The target is a bacterial hydroxymethylglutaryl-CoA lyase, with this sequence: MVTILDLPHSVTIVEVGPRDGLQNEGIEVSTDQKVHLVNCLSQTGLTRIEVTSFTHPSWIPQLKDAESVMNQIQRKEGIVYSALIANKKGYERAMECQVDELVLLVSASETHNLRNVNRAISESLKDIEEISLDVPKDRVRMRGVIAMAFECPFDGKISIDRVIDIGKEFKRMGAYEIALADTAGLANPARVFEVFSMVTHELSGISLAGHFHNTYGFGMANVFASLQCGVSVFDGSIGGLGGCPYIPEASGNIATEDIVYMMETMGIETGIELDNLLECSKLTEGLVQKPLTSYLSKQKRIKY

We start from this 66-residue minibinder: MLTEEHKQRIREAVERGDEAGAAVLREVINEVDGEDEKDERPDEGYEFFLEEGLDPLRYRPFNVST

A model of the two together, with the target as the first chain:
Amino acid sequence: MVTILDLPHSVTIVEVGPRDGLQNEGIEVSTDQKVHLVNCLSQTGLTRIEVTSFTHPSWIPQLKDAESVMNQIQRKEGIVYSALIANKKGYERAMECQVDELVLLVSASETHNLRNVNRAISESLKDIEEISLDVPKDRVRMRGVIAMAFECPFDGKISIDRVIDIGKEFKRMGAYEIALADTAGLANPARVFEVFSMVTHELSGISLAGHFHNTYGFGMANVFASLQCGVSVFDGSIGGLGGCPYIPEASGNIATEDIVYMMETMGIETGIELDNLLECSKLTEGLVQKPLTSYLSKQKRIKY
Amino acid sequence: MLTEEHKQRIREAVERGDEAGAAVLREVINEVDGEDEKDERPDEGYEFFLEEGLDPLRYRPFNVST
Repeated sequence: MVTILDLPHSVTIVEVGPRDGLQNEGIEVSTDQKVHLVNCLSQTGLTRIEVTSFTHPSWIPQLKDAESVMNQIQRKEGIVYSALIANKKGYERAMECQVDELVLLVSASETHNLRNVNRAISESLKDIEEISLDVPKDRVRMRGVIAMAFECPFDGKISIDRVIDIGKEFKRMGAYEIALADTAGLANPARVFEVFSMVTHELSGISLAGHFHNTYGFGMANVFASLQCGVSVFDGSIGGLGGCPYIPEASGNIATEDIVYMMETMGIETGIELDNLLECSKLTEGLVQKPLTSYLSKQKRIKY
Repeated sequence: MLTEEHKQRIREAVERGDEAGAAVLREVINEVDGEDEKDERPDEGYEFFLEEGLDPLRYRPFNVST
């Protein structure tokens, strides 16, 4: 390995377990259990937690209790509590719950966007633009997520120009950060390096984040490829919570504790208290009543 | 509102498999929604699934995945 001078000195972890992790779980998790999980995560040093989504209940039944969860969590000063929205109604619901951040979603794949949110890409961008005009940006910030940013199981390899164009629209609309998501877990680290190299060059003045799935075990390698491009924000899901909706029995989100441990052993600061985070992993295992996919939740660390 | 014809289309598609069921549900939702109320109407699909004893997570029309 070349010197550490080529990598960020610190990273920010965005915890998406309560939203992304839970939305596909087949076992119902109660409102009280979700609140307990978010409250546990709030005591770990995490500064960003994606709590829920304000999506129609027939689309995402697990998160139909979004308002109840948002209204019952114990928000800690210094933590940004975000929610995913897909339309104007979701925006209105989120604002009534006083979220700190809105997560806005569009795919770089036309086929995927239609199946994901019932919109062509252009329709999604129009809806997002209309929402962005209403957002009180001095109090609530916007995060753009580009799904299927690398590879799509329906449409194949994704045009980097398409990703850049969507990113420019998010920036114009006032998003402070754009996350590139490997939604089906098909990206490899060479592809990730290629895409982020181009995107960091063409999209100046905006924060970039990586959101990876571990479908074929590439998640940590893709995080490292992103680090090599100067990306320092990563989504993680406590315990590795969440499956892949496109590939049966496949792993989904990369695990927060696995990202944190990799960064710490590399000397990259996270601000996260790993022992406290692992308590949340144990809680999560109890909620879903099955083994977690995270590596660190299963093994004891070597301590000197 | 879901008509009896809508419900029958969903039943027949579910018998063909999970993806067929989800695809027909996507079509039915868009036929029931008005342009100004797209994706904002009460959850008649969820209610129908409960009445039929079907798992809503299995036949979801849209994934909202990141």

Its second helix lies against target R115 and N118, and its third against target H56, S58 and W59. Its tail runs along target Q23 and N116, ending with T66 among target R19, D20 and H211. Every structure and outcome here is computed, and nothing has been measured. Each round mutates the best binder so far, the template.

We begin with D18E and E19Q. Binder D18 has no steady target contact, while E19 forms a salt bridge with target R115. What is the net effect on binding? A predicted gain, and this becomes the template. Q19 hydrogen-bonds to R115, E18 stays free, and binder L25 and R26 now pack against target W59 and N118, respectively. The helix may sit better, though neither mutation can be credited alone.

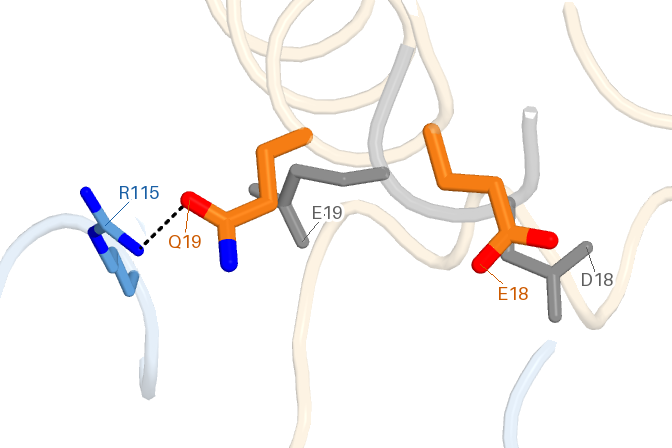
D18E and E19Q near target R115, with old side chains gray, new ones orange and target residues blue. Here and below, any dashes link polar atoms that lie close in one sampled model; the description keeps to bonds found in a majority of the models.

Next come H6N and E15L, both at positions without steady contacts, and Q19E, where the glutamine hydrogen-bonds to target R115. Is binding preserved, improved or reduced? Improved, by prediction, and all three carry forward. E19 regains its salt bridge and packs on R115, while N6 and L15 stay off the target. Since both directions at position 19 have accompanied gains, we cannot simply credit the charge.

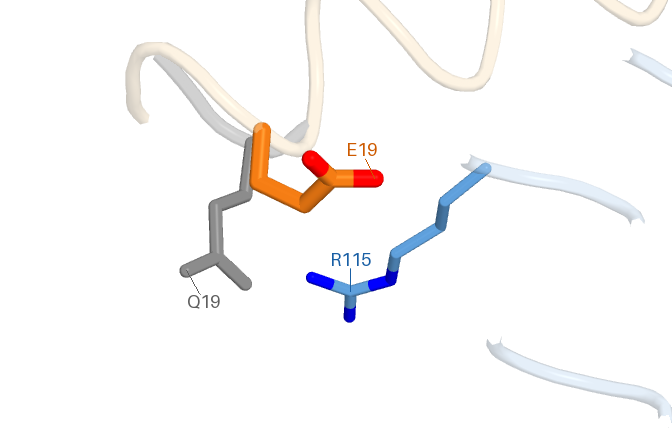
Q19E beside target R115.

Binder P61 rests on target W59. How is binding affected by P61T? Very negatively, the prediction says, and the template stays. No reliable bound arrangement emerges. Proline probably both stiffens the loop and offers a ring to the tryptophan, jobs that threonine does poorly.

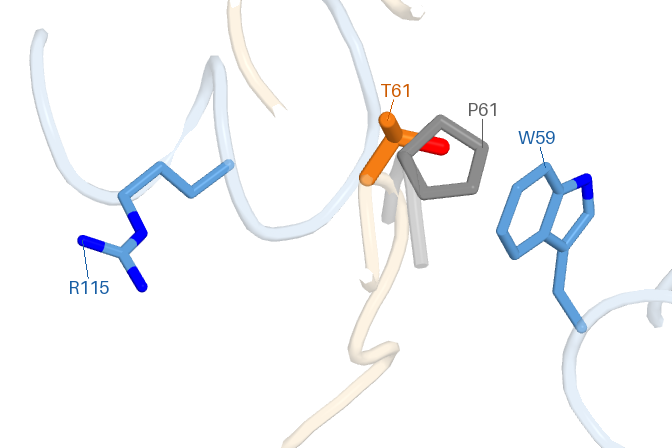
P61T with target W59 and R115.

Now take R26K with D43W. Binder R26 lies against target L114, R115 and N118, despite sharing R115's charge; D43 hydrogen-bonds to target H56 and S58. Does the pair enhance binding? No, predicted binding falls sharply. The variant cannot be placed with confidence. Losing arginine's flat tip or crowding a polar site with tryptophan could each be responsible.

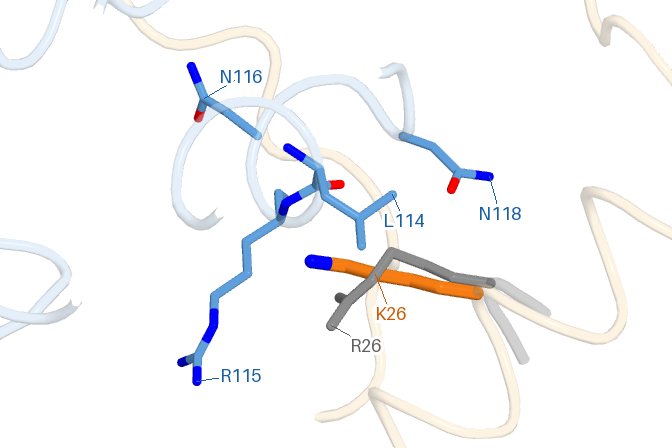
R26K, laid onto the template's pose, with target L114, R115, N116 and N118.

R26M alone replaces that same arginine, next to target L114, R115 and N118. Would you call binding increased, decreased or unchanged? Greatly decreased in the model, again with no trustworthy placement. Methionine removes the like charge, but apparently a greasy chain cannot stand in for a flat, hydrogen-bonding group.

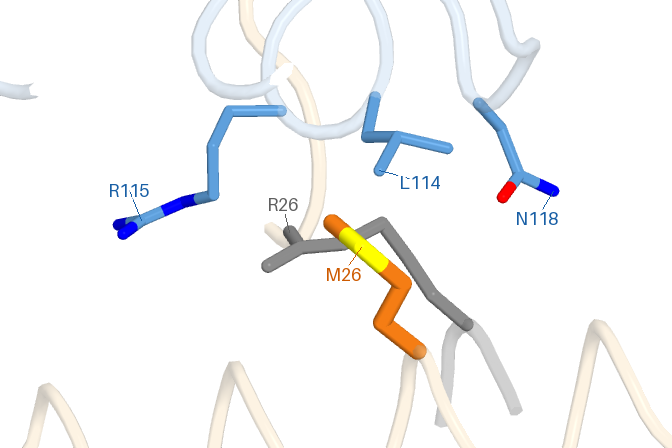
R26M with target L114, R115 and N118.

Consider Y46R and V64I. Binder Y46 leans on target S58 and W59; V64 nestles against target T55 and I60, its backbone bonded to Q23 and N116. Is this variant predicted to be the better binder? No, worse. R46 adds a hydrogen bond to the S58 backbone, I64 trades T55 for H56, and binder L57 leaves W59. The lost aromatic ring or the extra bulk may disturb the packing.

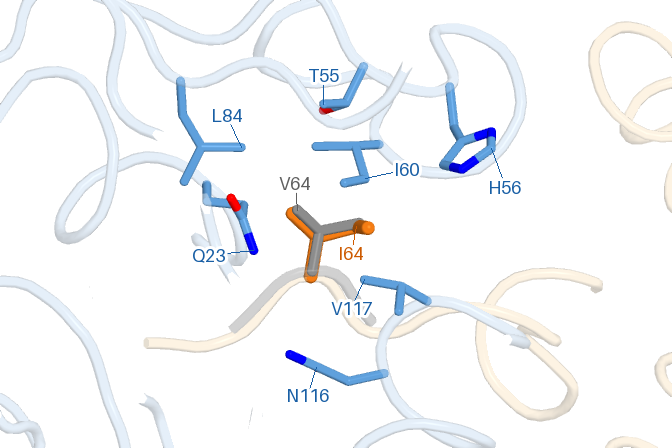
V64I among target Q23, T55, H56, I60 and N116.

E19I, P56A and L57F arrive together. Binder E19 pairs with target R115, P56 touches target W59, and L57 touches target W59 and P61. What is the net effect? A large predicted loss. With no dependable complex to inspect, we can only suspect the missing polar partner for R115 or a reshaped loop around W59.

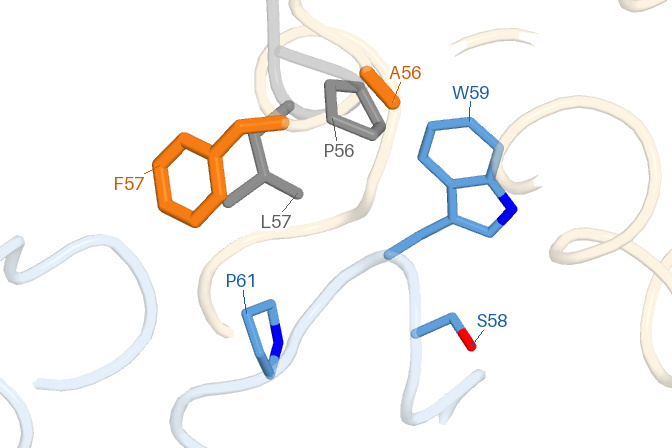
P56A and L57F, laid onto the template's pose, with target S58, W59 and P61.

Try R26K with Y59V. Binder R26 contacts target L114, R115 and N118, while binder Y59 only grazes target W59. Is binding preserved, improved or reduced? Much reduced, by prediction, and the position of the binder is uncertain. Lysine is the recurring suspect, suggesting that positive charge is not enough, but it is never tested alone.

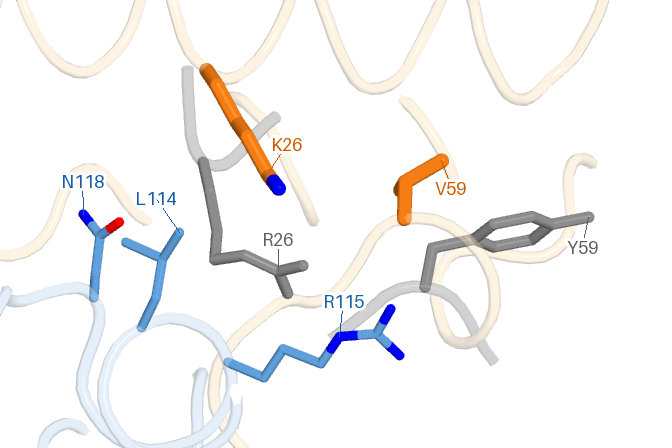
R26K and Y59V, shown with target L114, R115 and N118.

Binder P42, in the third helix, packs on target H56 and W59, with a backbone hydrogen bond to W59. How does P42L affect binding? Very positively in the model, and it joins the template. Leucine keeps those contacts. Binder D36 gains a salt bridge to target K89, F62 reaches target I60, and the V64 backbone bonds to target R19, although D43 lets go of target S58. Leucine plausibly fills the space by the two rings better and suits a helix better than proline.

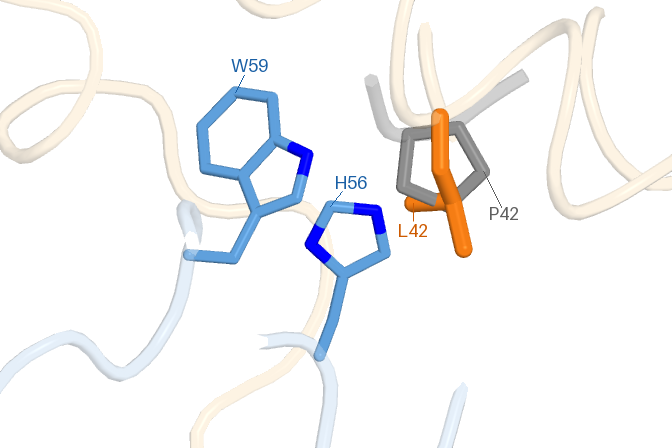
P42L against target H56 and W59.

Binder N30 hydrogen-bonds to both the side chain and backbone of target N118. Does N30Y enhance binding? No, it is predicted to reduce it. Tyrosine lies on target L114, R119 and A120, but the N118 bonds vanish, as does binder D36's salt bridge. Binder D33 and E35 also approach the acidic target E123 and D127. The bulky ring seems to shift the binder unfavorably.

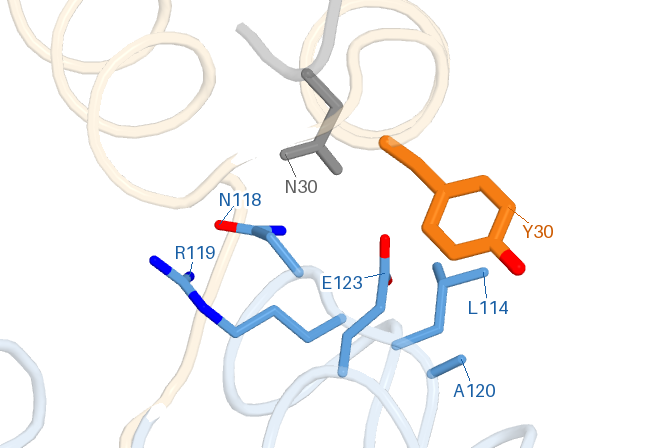
N30Y with target L114, N118, R119, A120 and E123.

Now combine N30Y, at that N118 contact, with T66N. Binder T66 hydrogen-bonds to target R19, D20 and H211 and packs on L105 and V145. Is binding increased, decreased or unchanged? Decreased, as computed. Y30 behaves as before, while N66 loses the D20 and H211 hydrogen bonds and the nonpolar packing. Threonine's hydroxyl and methyl look better suited, but N30Y alone already loses ground, so T66N's share is unclear.

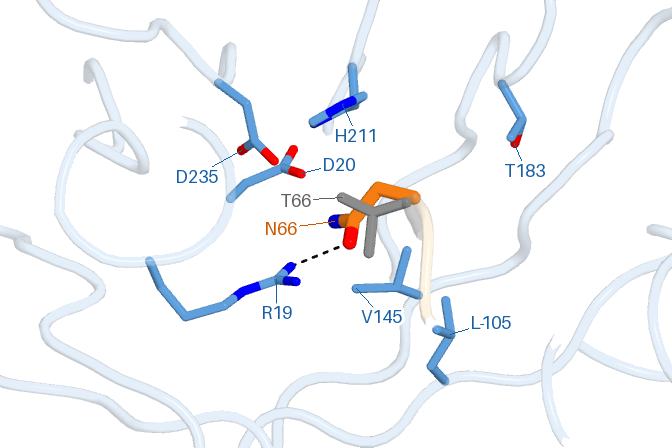
T66N among target R19, D20, L105, V145, T183 and H211.

Take R26H, E35V and N63D. Binder R26 sits on target L114, R115 and N118, E35 against target N87, K88 and K89, and N63 bonds through its backbone to target Q23 and N116. Is this predicted to be the better binder? No, comparable, so the template stands. H26 keeps L114 and hydrogen-bonds to N118, V35 moves to target R119 and D127, and D63 forms a salt bridge with R115 as binder E19 loses its own. Gains and losses may cancel. Histidine, flat and polar like arginine's tip, is tolerated in this company.

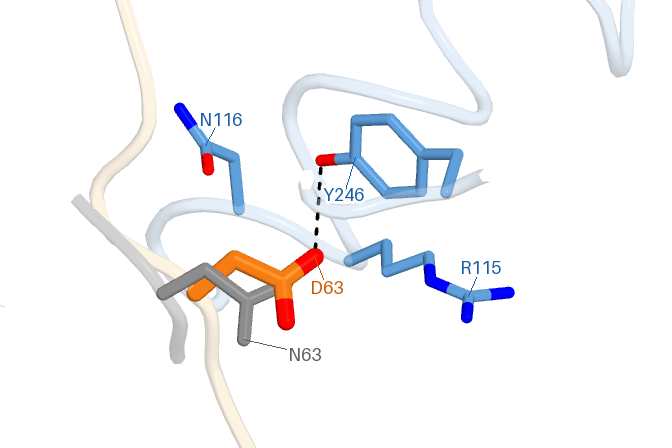
N63D with target R115, N116 and Y246.

F49A, R60N and F62E each alter a binder residue touching target W59. R60 also hydrogen-bonds to target N24, and F62 packs on target I60 and V117. What is the net effect on binding? A heavy predicted loss. A49 and E62 hardly reach the target, N60 loses N24, and binder L57 pulls away. Stripping aromatic cover from a nonpolar patch is the likely cause, though the blame cannot be divided.

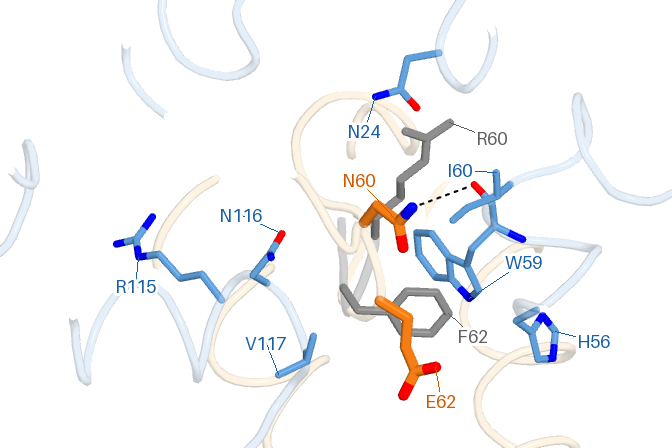
R60N and F62E with target N24, W59, I60 and V117.

What about N6Q, I29V and G34D? Binder N6 and G34 have no steady contacts, and I29 just brushes target N118. Is binding preserved, improved or reduced? Preserved, by prediction, and the template is unchanged. The replacements stay equally peripheral, which probably explains the indifference.

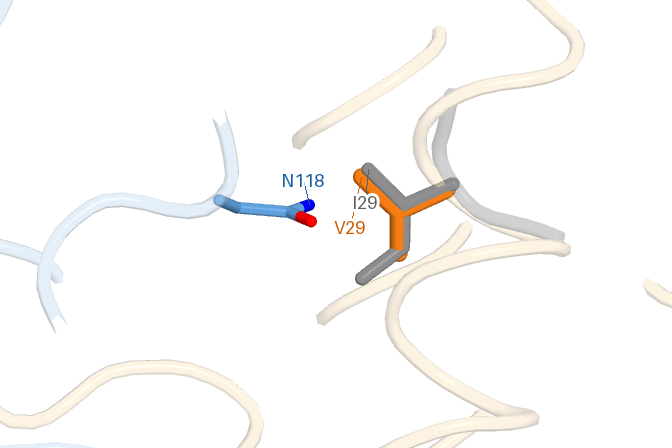
I29V near target N118.

Binder L42 packs on target H56 and W59. How is binding affected by L42W? Very negatively, as modelled. Tryptophan keeps H56 and hydrogen-bonds to target N118, but stops packing on W59, and binder D43 loses its hydrogen bond to H56. Set beside proline and leucine, it appears too large for this spot.

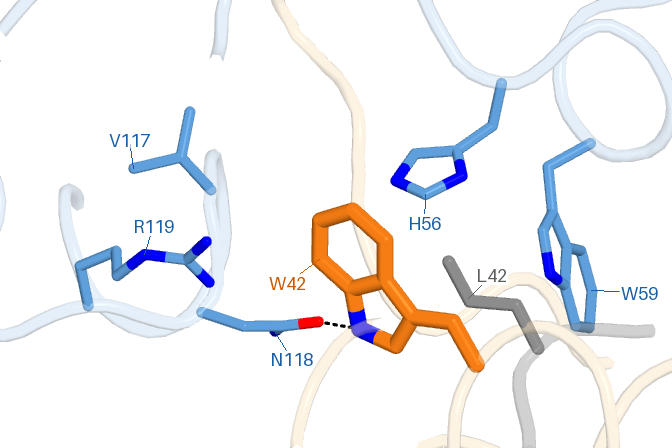
L42W with target H56, W59 and N118.

Consider E35D, K38E and Y46W. Binder E35 contacts target N87, K88 and K89, K38 sits near the like-charged target R119, and Y46 covers target S58 and W59. Do these enhance binding? No, predicted binding drops. E38 gains a salt bridge to R119 and W46 keeps its partners, but the shorter D35 loses touch. Binder N30's hydrogen bond to the N118 side chain and D36's salt bridge also go, perhaps outweighing the new charge pair.

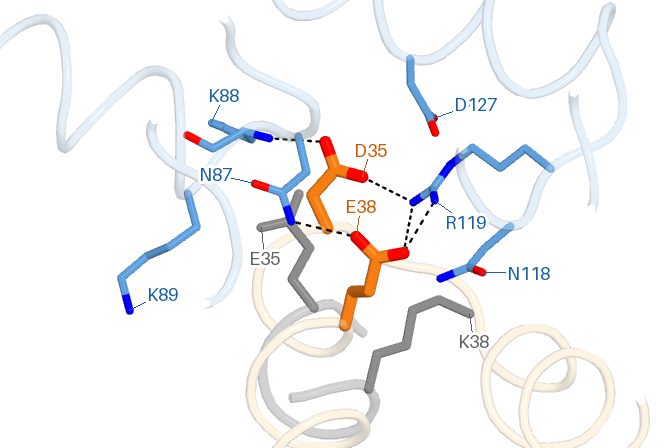
E35D and K38E with target N87, K88, K89 and R119.

The best design overall is the template from round nine, predicted to bind far better than the start, with a confidently modelled interface. It carries H6N, E15L, D18E and P42L: MLTEENKQRIREAVLRGEEAGAAVLREVINEVDGEDEKDERLDEGYEFFLEEGLDPLRYRPFNVST

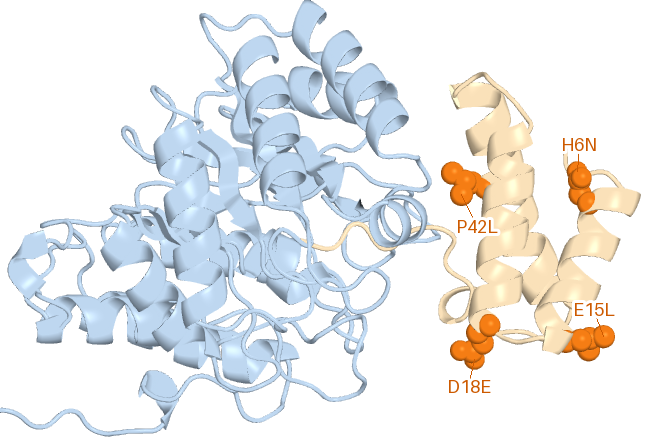
The final complex, with the target pale blue, the binder pale orange and side chains differing from the start as orange spheres.

So what does this target want? The predictions favor nonpolar cover around its W59: a medium-sized leucine at binder position 42 and proline at 61, supported, on less direct evidence, by Y46, F49, P56, L57 and F62. Along target L114 to N118, they favor a flat polar group at binder 26, with arginine best supported, a small hydrogen-bonding asparagine at 30, and glutamate or glutamine at 19. The best model also sets acidic binder residues against target K89, bonds the tail's backbone to target Q23 and N116, and seats T66 in its partly polar pocket. They disfavor bulky rings at 30 and 42, methionine and probably lysine at 26, threonine at 61, and giving up established packing merely to gain another contact.